# A nanobody against a Flavonifractor DUF3599 protein

The target is a DUF3599 domain-containing protein from Flavonifractor, or possibly one domain of it. Its site consists mostly of strands, where nonpolar side chains lie among polar and charged ones.

Target sequence: MNRTLLGTMLRRYGQSVTVTDCDGGQTDTRAFVQPILERGETDLQVHPTPLGTRRGDRYLYLGAAEVPLRAGDRVEGLGLTFRVQTAQPIPVGDAISHWWAILRVKGETEP

Starting nanobody: QVQLQESGGGSVQAGGSLRLSCVASGSISSIVITDWYRQAPGKQRELVAGISNNGNTIYGDFVKGRFTISRDNAKNTVYLQMDSLKPEDTAVYYCAALVQITPIQVDDYWGHGTQVTVSS

Predicted structure:
């Protein structure tokens, strides 16, 4: 496990997510997954879900440096299923600090 | 720091085509995704199509192959080609850009919208 500041914050404060790559490989990890709010809005945009709230379709993913993401990967967390639209590693100094991605909601997580 | 201007809207009969343009200016090198959304009166805004800086595209389910998003980097313009238009496509269409502000922050910018009207 990377001992970066963000890595520590992910362990303490991040959400549990499962990343599934195009080969079906699953990795359980910790990430910050946050809805992207429209500039100037006072209300969160959400879609109807079994949980009764509407959420926006765009989410920011900030995750562990050791868990790479690629466009098309599936992310499950927050009771939702997402697809990765774009992802990139973020370097700080000589190391990768975290993976950065934009997720799009594809539906509620099903058993 | 990003300004978006939509154009190309108008009135067309069902079955017709329109091409919308979204021209970006300002700090455009930080744009990671450009989207088209639409909103009809009394309805929620919905994603029509999006394109990332790497060229990955997505479409709303209702598009069903009728619309195509593309980008001309030389003109800093994202296009939405809309074919086989239906009255249900009548809405205001908005361009939105998602901008990477810092390694951990994003922000978005929205255009003012362009009206598309499809009549029977």
């Amino acid at each position: 496990m990377n001992r970066t500041l963000l890595g520590t914050m992910l362990r303490r404060y991040g959400q549990s997510v499962t990343v599934t790559d195009c080969d079906g490989g699953q990795t359980d990890t910790r990430a910050f997954v946050q809805p992207i709010l429209e500039r100037g809005e006072t209300d969160l945009q959400v879609h109807p879900t079994p949980l009764g709230t509407r959420r926006g379709d765009r989410y920011l993913y900030l995750g562990a440096a050791e868990v790479p993401l690629r466009a098309g990967d599936r992310v499950e967390g927050l009771g939702l299923t997402f697809r990765v639209q774009t992802a990139q590693p973020i370097p700080v100094g000589d190391a990768i600090s975290h993976w950065w991605a934009i997720l799009r909601v594809k539906g509620e997580t099903e058993p | 720091q990003v300004q978006l201007q939509e154009s190309g809207g108008g009135s067309v009969q069902a079955g017709g085509s329109l091409r919308l343009s979204c021209v970006a200016s300002g700090s455009i090198s930080s744009i990671v995704i450009t989207d088209w959304y639409r909103q009809a009166p009394g309805k929620q805004r919905e994603l029509v199509a999006g394109i990332s800086n790497n060229g990955n595209t997505i479409y709303g389910d209702f598009v069903k192959g009728r619309f195509t998003i593309s980008r001309d980097n030389a003109k800093n313009t994202v296009y939405l080609q809309m074919d086989s238009l239906k009255p249900e496509d009548t809405a205001v269409y908005y361009c939105a850009a998602l901008v990477q502000i810092t390694p951990i922050q994003v922000d978005d910018y929205w255009g003012h919208g362009t009206q598309v009207t499809v009549s029977s």

Every structure and binding outcome here is computed, and none has been checked by experiment. Numbering runs sequentially along each chain, and residues belong to the nanobody unless marked as the target's. Each mutant is made from, and compared with, the best design so far.

## Contacts across the three CDR loops

Would ordering Ile33Ser + Asp107Glu give a better binder?

Result: No, a far worse one is predicted. Ile33 in CDR1 rests on target Gln85, Thr86 and Ile102, and Asp107 in CDR3 forms a salt bridge with target Arg39. The mutant cannot be placed reliably on the target. Lost nonpolar packing is a plausible cause, but neither substitution is isolated.

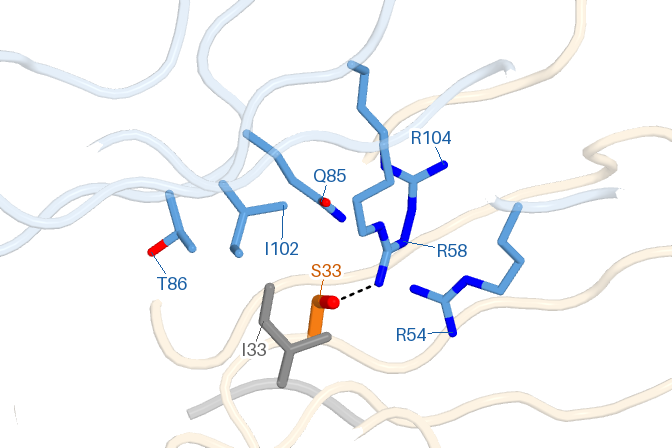
Ile33Ser near target Gln85, Thr86 and Ile102, with the old side chain gray, the new one orange and target residues blue. In every panel, a dashed line is a polar contact in that particular model; the text follows the consensus of the predictions, so the two can differ.

Is Ser52Gly + Ile58Phe + Val106Thr + Tyr109Lys deleterious to binding?

Result: Yes, severely so in the prediction, which finds no dependable binding arrangement. Originally, Ser52 touches target Thr86, Ile58 meets target Gln85 and Arg104, and Tyr109 only grazes target Arg39. Val106 sits against target Ile36, Leu60 and Trp100, a nonpolar patch that may suit threonine's hydroxyl poorly.

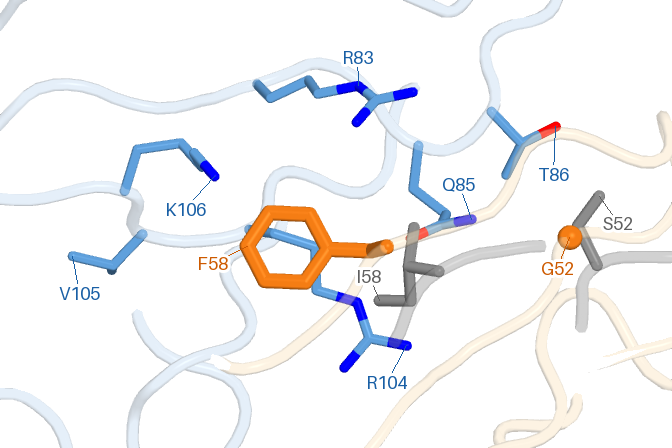
Ile58Phe + Ser52Gly near target Gln85, Thr86 and Arg104.

What does Ile58Tyr + Ile104Thr + Val106Thr + Asp108Ala do to affinity?

Result: It greatly reduces predicted affinity, leaving the new contacts uncertain. Alanine cannot keep Asp108's salt bridge with target Arg58. Three nonpolar side chains change too, including Ile104 against target Leu62, so the blame cannot be assigned.

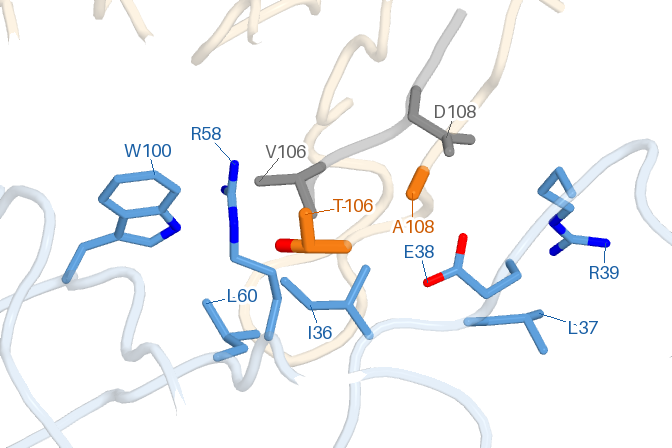
Asp108Ala + Val106Thr near target Ile36, Arg39, Arg58 and Trp100.

## CDR2 and the surface around target Gln85

How would Asn56Phe change the interaction?

Result: It is predicted to strengthen it, and the substitution is carried forward. Asn56 hardly reaches target Ala71 and Gln85, whereas phenylalanine lies across target Ala71, Gly72, Arg83 and Gln85. The broad ring probably covers surface that asparagine leaves exposed. Elsewhere, Asn53 gains a hydrogen bond to target Thr86, while Ile33 loses contact with target Thr86 and Ile102.

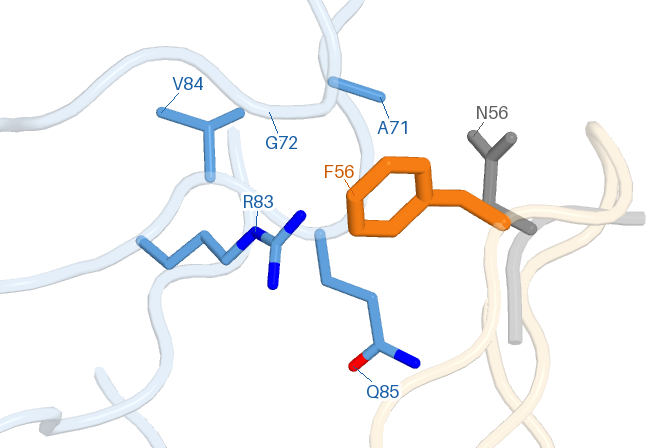
Asn56Phe near target Ala71, Gly72, Arg83 and Gln85.

## CDR3 near target Trp100

What is the call on Gln100Lys + Ile104Leu: keep, cut or indifferent?

Result: Cut; predicted binding worsens. Lysine retains the hydrogen bond to target Gln88 and the contact with target Trp100, and leucine still meets target Leu62. Phe56 loses touch with target Arg83, but the local contacts do not explain the decline.

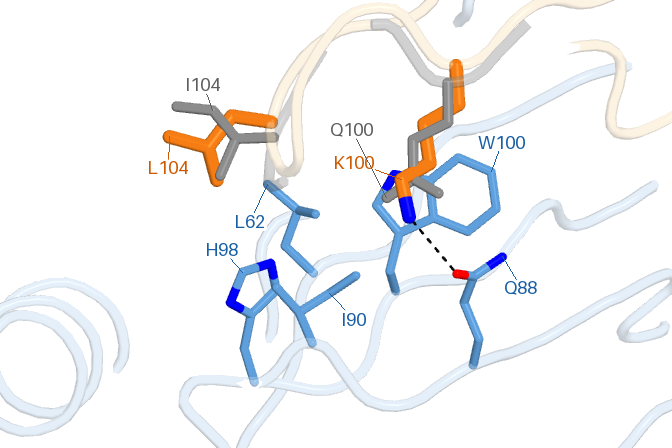
Gln100Lys + Ile104Leu near target Leu62, Gln88 and Trp100.

Would ordering Gln105Asp give a better binder?

Result: No, a worse one is expected. Neither residue makes a lasting target contact, so the effect seems indirect. Ile33 regains target Thr86 and Ile102, but Ser52 parts from target Thr86 and Pro103 from target Ile90.

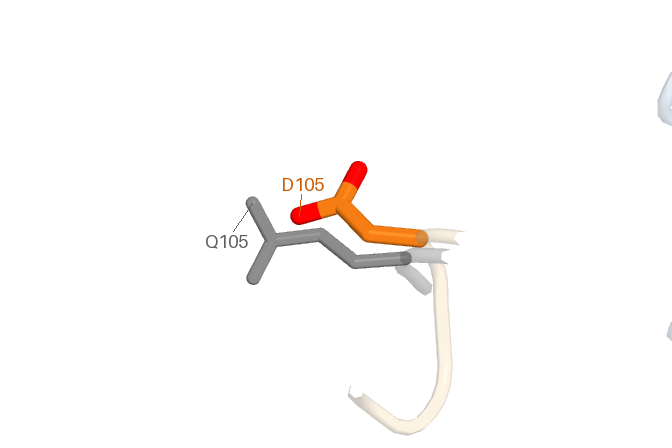
Gln105Asp, with no target residue close enough to draw.

## The target's Gln85 strand and the flanking CDR3 contacts

Is Ile33Val + Asp107Gln deleterious to binding?

Result: No, it is predicted to be advantageous, and both substitutions stay. Valine keeps the contact with target Gln85 and adds target Ile102, suggesting that a compact nonpolar group fits here. Gln107 merely brushes target Arg39, so that salt bridge appears dispensable. Asp35 also gains a hydrogen bond to target Gln85, Leu98 a contact with target Arg58, and Pro103 a backbone hydrogen bond to target Trp100. Either substitution could be responsible.

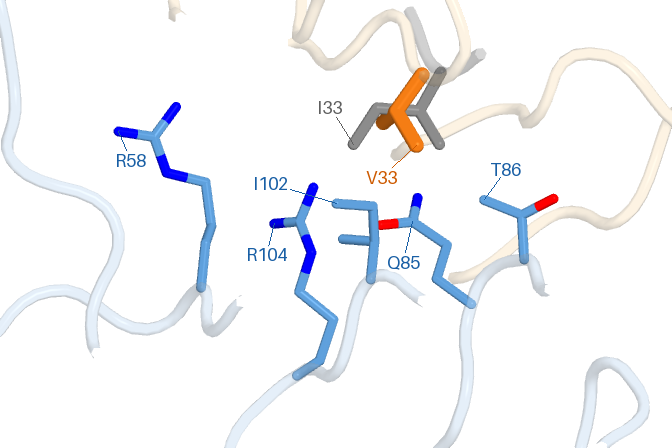
Ile33Val near target Gln85, Thr86 and Ile102.

What does Val32Glu + Ser52Asp + Thr57Ile + Gln105Asp do to affinity?

Result: It raises predicted affinity, making this the best design so far. Glu32 still leans on target Trp100 and adds a hydrogen bond to target Gln88, while Asp52 adds one to target Thr86. Both carboxylates plausibly suit these hydrogen-bond donors. Ile57 comes just within reach of target Gln85, and Asp105 forms a backbone hydrogen bond to target Trp100.

Asp35, Asn53 and Gln100 lose hydrogen bonds, while Val33, Leu47 and Phe56 gain contacts. No single substitution earns the credit. Gln105Asp, unfavorable alone earlier, may help in this setting or simply be outweighed.

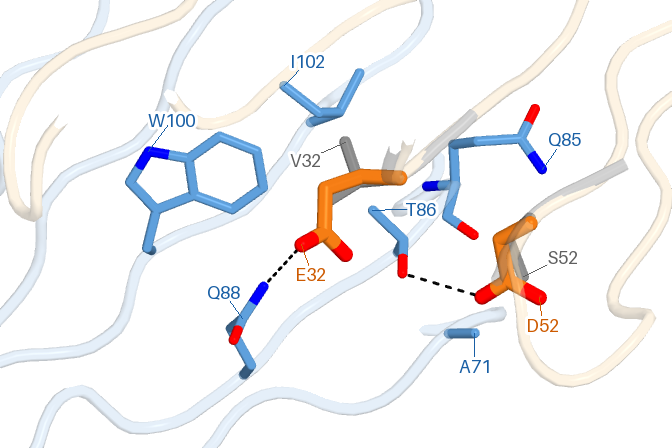
Val32Glu + Ser52Asp near target Thr86, Gln88 and Trp100.

How would Val33Thr + Ile58Thr change the interaction?

Result: It is expected to weaken it. Thr33 keeps target Thr86 but loses target Gln85 and Ile102. Thr58 trades packing against target Arg83, Gln85 and Arg104 for a hydrogen bond to that glutamine. Nonpolar contact with the carbon portions of these polar side chains appears to be worth more than the new bond.

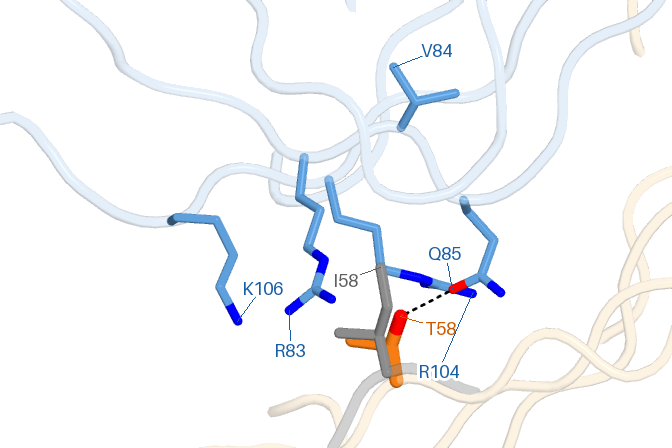
Ile58Thr near target Arg83, Gln85 and Arg104.

## Nonpolar side chains in CDR2 and CDR3

What is the call on Phe56Ile + Leu98Phe + Ile104Pro + Asp105Pro: keep, cut or indifferent?

Result: Cut; computed binding worsens sharply, and no trustworthy complex emerges. The ring at 56 is gone, phenylalanine may crowd Leu98's place against target Ile36, Arg58 and Ile102, and adjacent prolines may distort CDR3 where it bonds to target Trp100.

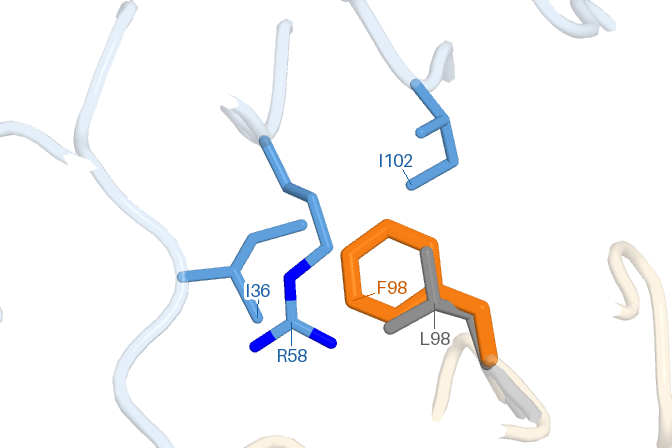
Leu98Phe, laid onto the earlier design's pose, near target Ile36, Arg58 and Ile102.

Would ordering Phe56Ile alone give a better binder?

Result: No, it is modelled as far worse. Isoleucine keeps only target Ala71, giving up target Gly72 and both the packing and the backbone hydrogen bond with target Gln85. Leu47 and Ile58 also lose contacts. Being nonpolar is apparently insufficient here; the ring's shape and reach probably matter.

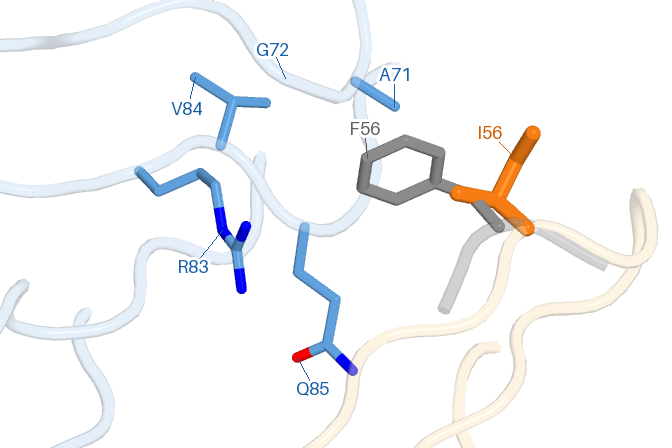
Phe56Ile near target Ala71, Gly72 and Gln85.

Is Ile104Thr deleterious to binding?

Result: No, it is predicted to be about neutral, and Ile104 stays. Threonine touches target Leu62 as isoleucine does, suggesting that this contact tolerates a smaller, more polar group.

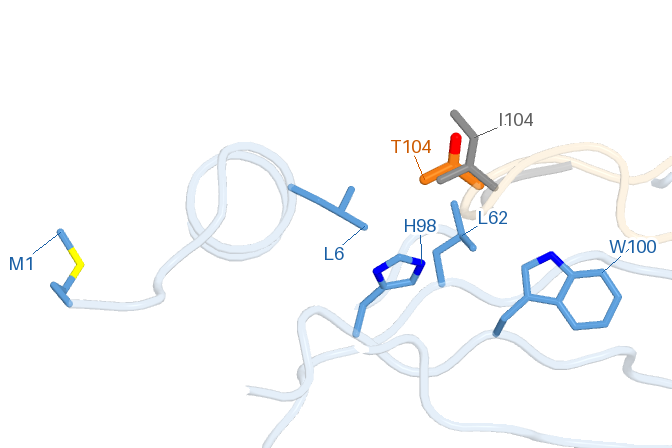
Ile104Thr near target Leu62, His98 and Trp100.

## Around target Arg104 and across the strands

What does Asp35Trp + Gln100Tyr do to affinity?

Result: It reduces predicted affinity steeply, with no convincing placement on the target. Tryptophan replaces Asp35's salt bridge to target Arg104 with uncharged bulk, a likely cost. Tyrosine could also fit poorly where Gln100 meets target Trp100.

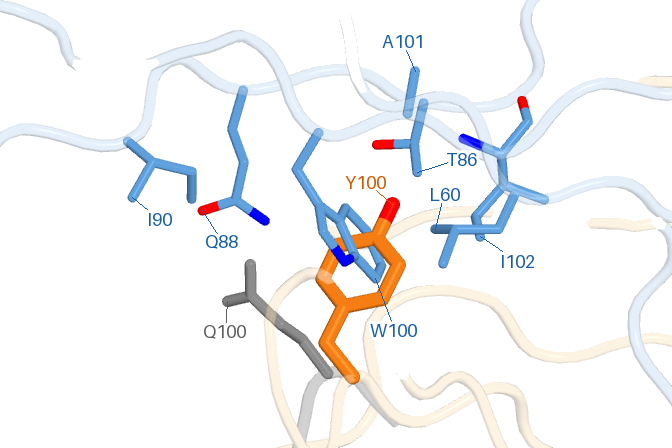
Gln100Tyr, laid onto the earlier design's pose, near target Gln88 and Trp100.

How would Asp35Ser + Phe56Leu + Pro103Ile + Asp105Glu change the interaction?

Result: It is predicted to weaken it greatly, and the new geometry is unresolved. The mutant removes both the charge paired with target Arg104 and the ring at 56. It also alters residues that make backbone hydrogen bonds to target His98 and Trp100. Any of these could contribute.

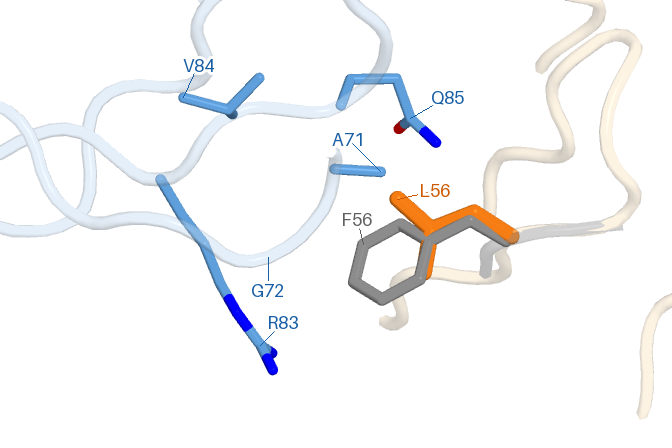
Phe56Leu, laid onto the earlier design's pose, near target Ala71, Gly72 and Gln85.

What is the call on Ile51Leu + Phe56Tyr + Ile58Leu + Leu98Gly: keep, cut or indifferent?

Result: Cut; modelled binding is much worse, and the nanobody shifts. Tyr56 and Leu58 leave the target's Gln85 region for its Met9 and Tyr13, respectively, and Leu51 has no stable partner. Glycine removes Leu98's packing against target Ile36, Arg58 and Ile102, which may unseat the binder. Tyrosine's own effect remains unknown.

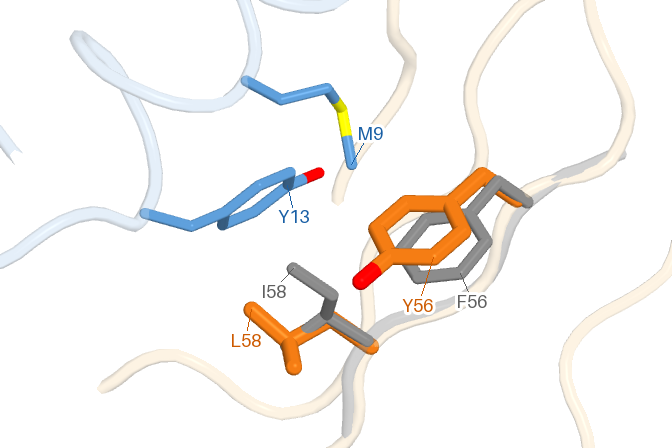
Phe56Tyr + Ile58Leu near target Met9 and Tyr13, with the old binder laid onto the new pose.

## Edges of the interface

Would ordering Asp105Ser + Gln107Asp give a better binder?

Result: No, a roughly equivalent one is predicted, and it is not adopted. Serine preserves the backbone hydrogen bond to target Trp100. Asp107 exchanges glutamine's hydrogen bond and packing with target Arg39 for a salt bridge, apparently an even trade.

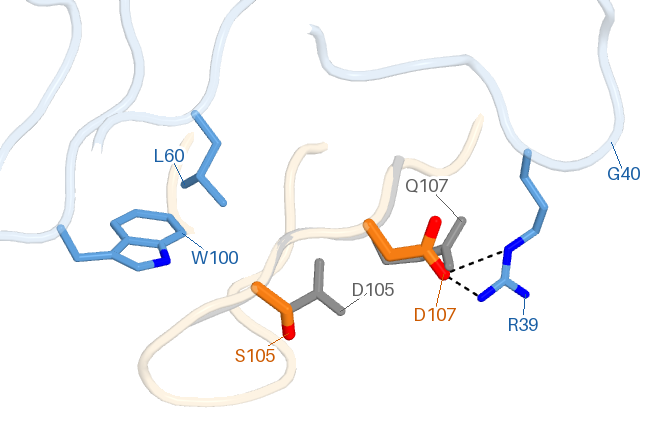
Asp105Ser + Gln107Asp near target Arg39 and Trp100.

Is Ile51Leu + Ile101Gln deleterious to binding?

Result: No, its computed effect is about neutral, and neither substitution is retained. Position 51 only skims target Gln85 with either side chain, and position 101 has no consistent partner, which may explain the indifference. Gly50 gains a backbone hydrogen bond to target Gln85 without evident benefit.

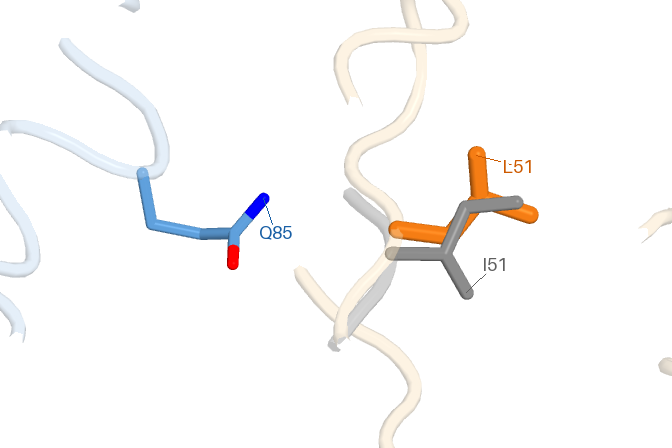
Ile51Leu near target Gln85.

## The whole interface

The best design overall carries Val32Glu + Ile33Val + Ser52Asp + Asn56Phe + Thr57Ile + Gln105Asp + Asp107Gln. It is predicted to bind far better than the start, with a confidently modelled interface.

Final sequence: QVQLQESGGGSVQAGGSLRLSCVASGSISSIEVTDWYRQAPGKQRELVAGIDNNGFIIYGDFVKGRFTISRDNAKNTVYLQMDSLKPEDTAVYYCAALVQITPIDVQDYWGHGTQVTVSS

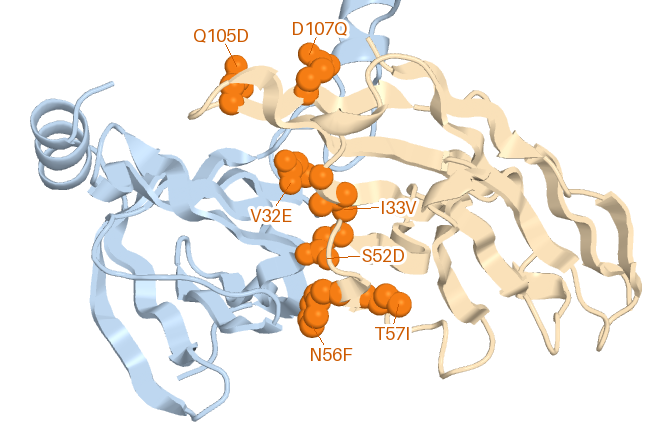
The final complex, with the target pale blue, the binder pale orange and side chains that differ from the start as orange spheres.

The predictions most clearly favor phenylalanine at 56, spread over target Ala71, Gly72 and Gln85. Combined substitutions give weaker evidence for aliphatic side chains elsewhere: Val33 and Ile58 along the target's Gln85 strand, and Leu98 and Val106 around target Ile36.

Around this packing, the favored design pairs Asp35 with target Arg104 and Asp108 with target Arg58, while Glu32 and Asp52 offer hydrogen-bond acceptors to target Gln88 and Thr86. Framework Tyr37, Arg45, Leu47 and Trp110 add contacts whose importance is untested. There is latitude for threonine at 104, and for serine at 105 together with aspartate at 107.

The predictions disfavor isoleucine at 56. They also go against mutants that put small polar groups at 33, 58 or 106, enlarge or remove the side chain at 98, or take the negative charge from 35 or 108.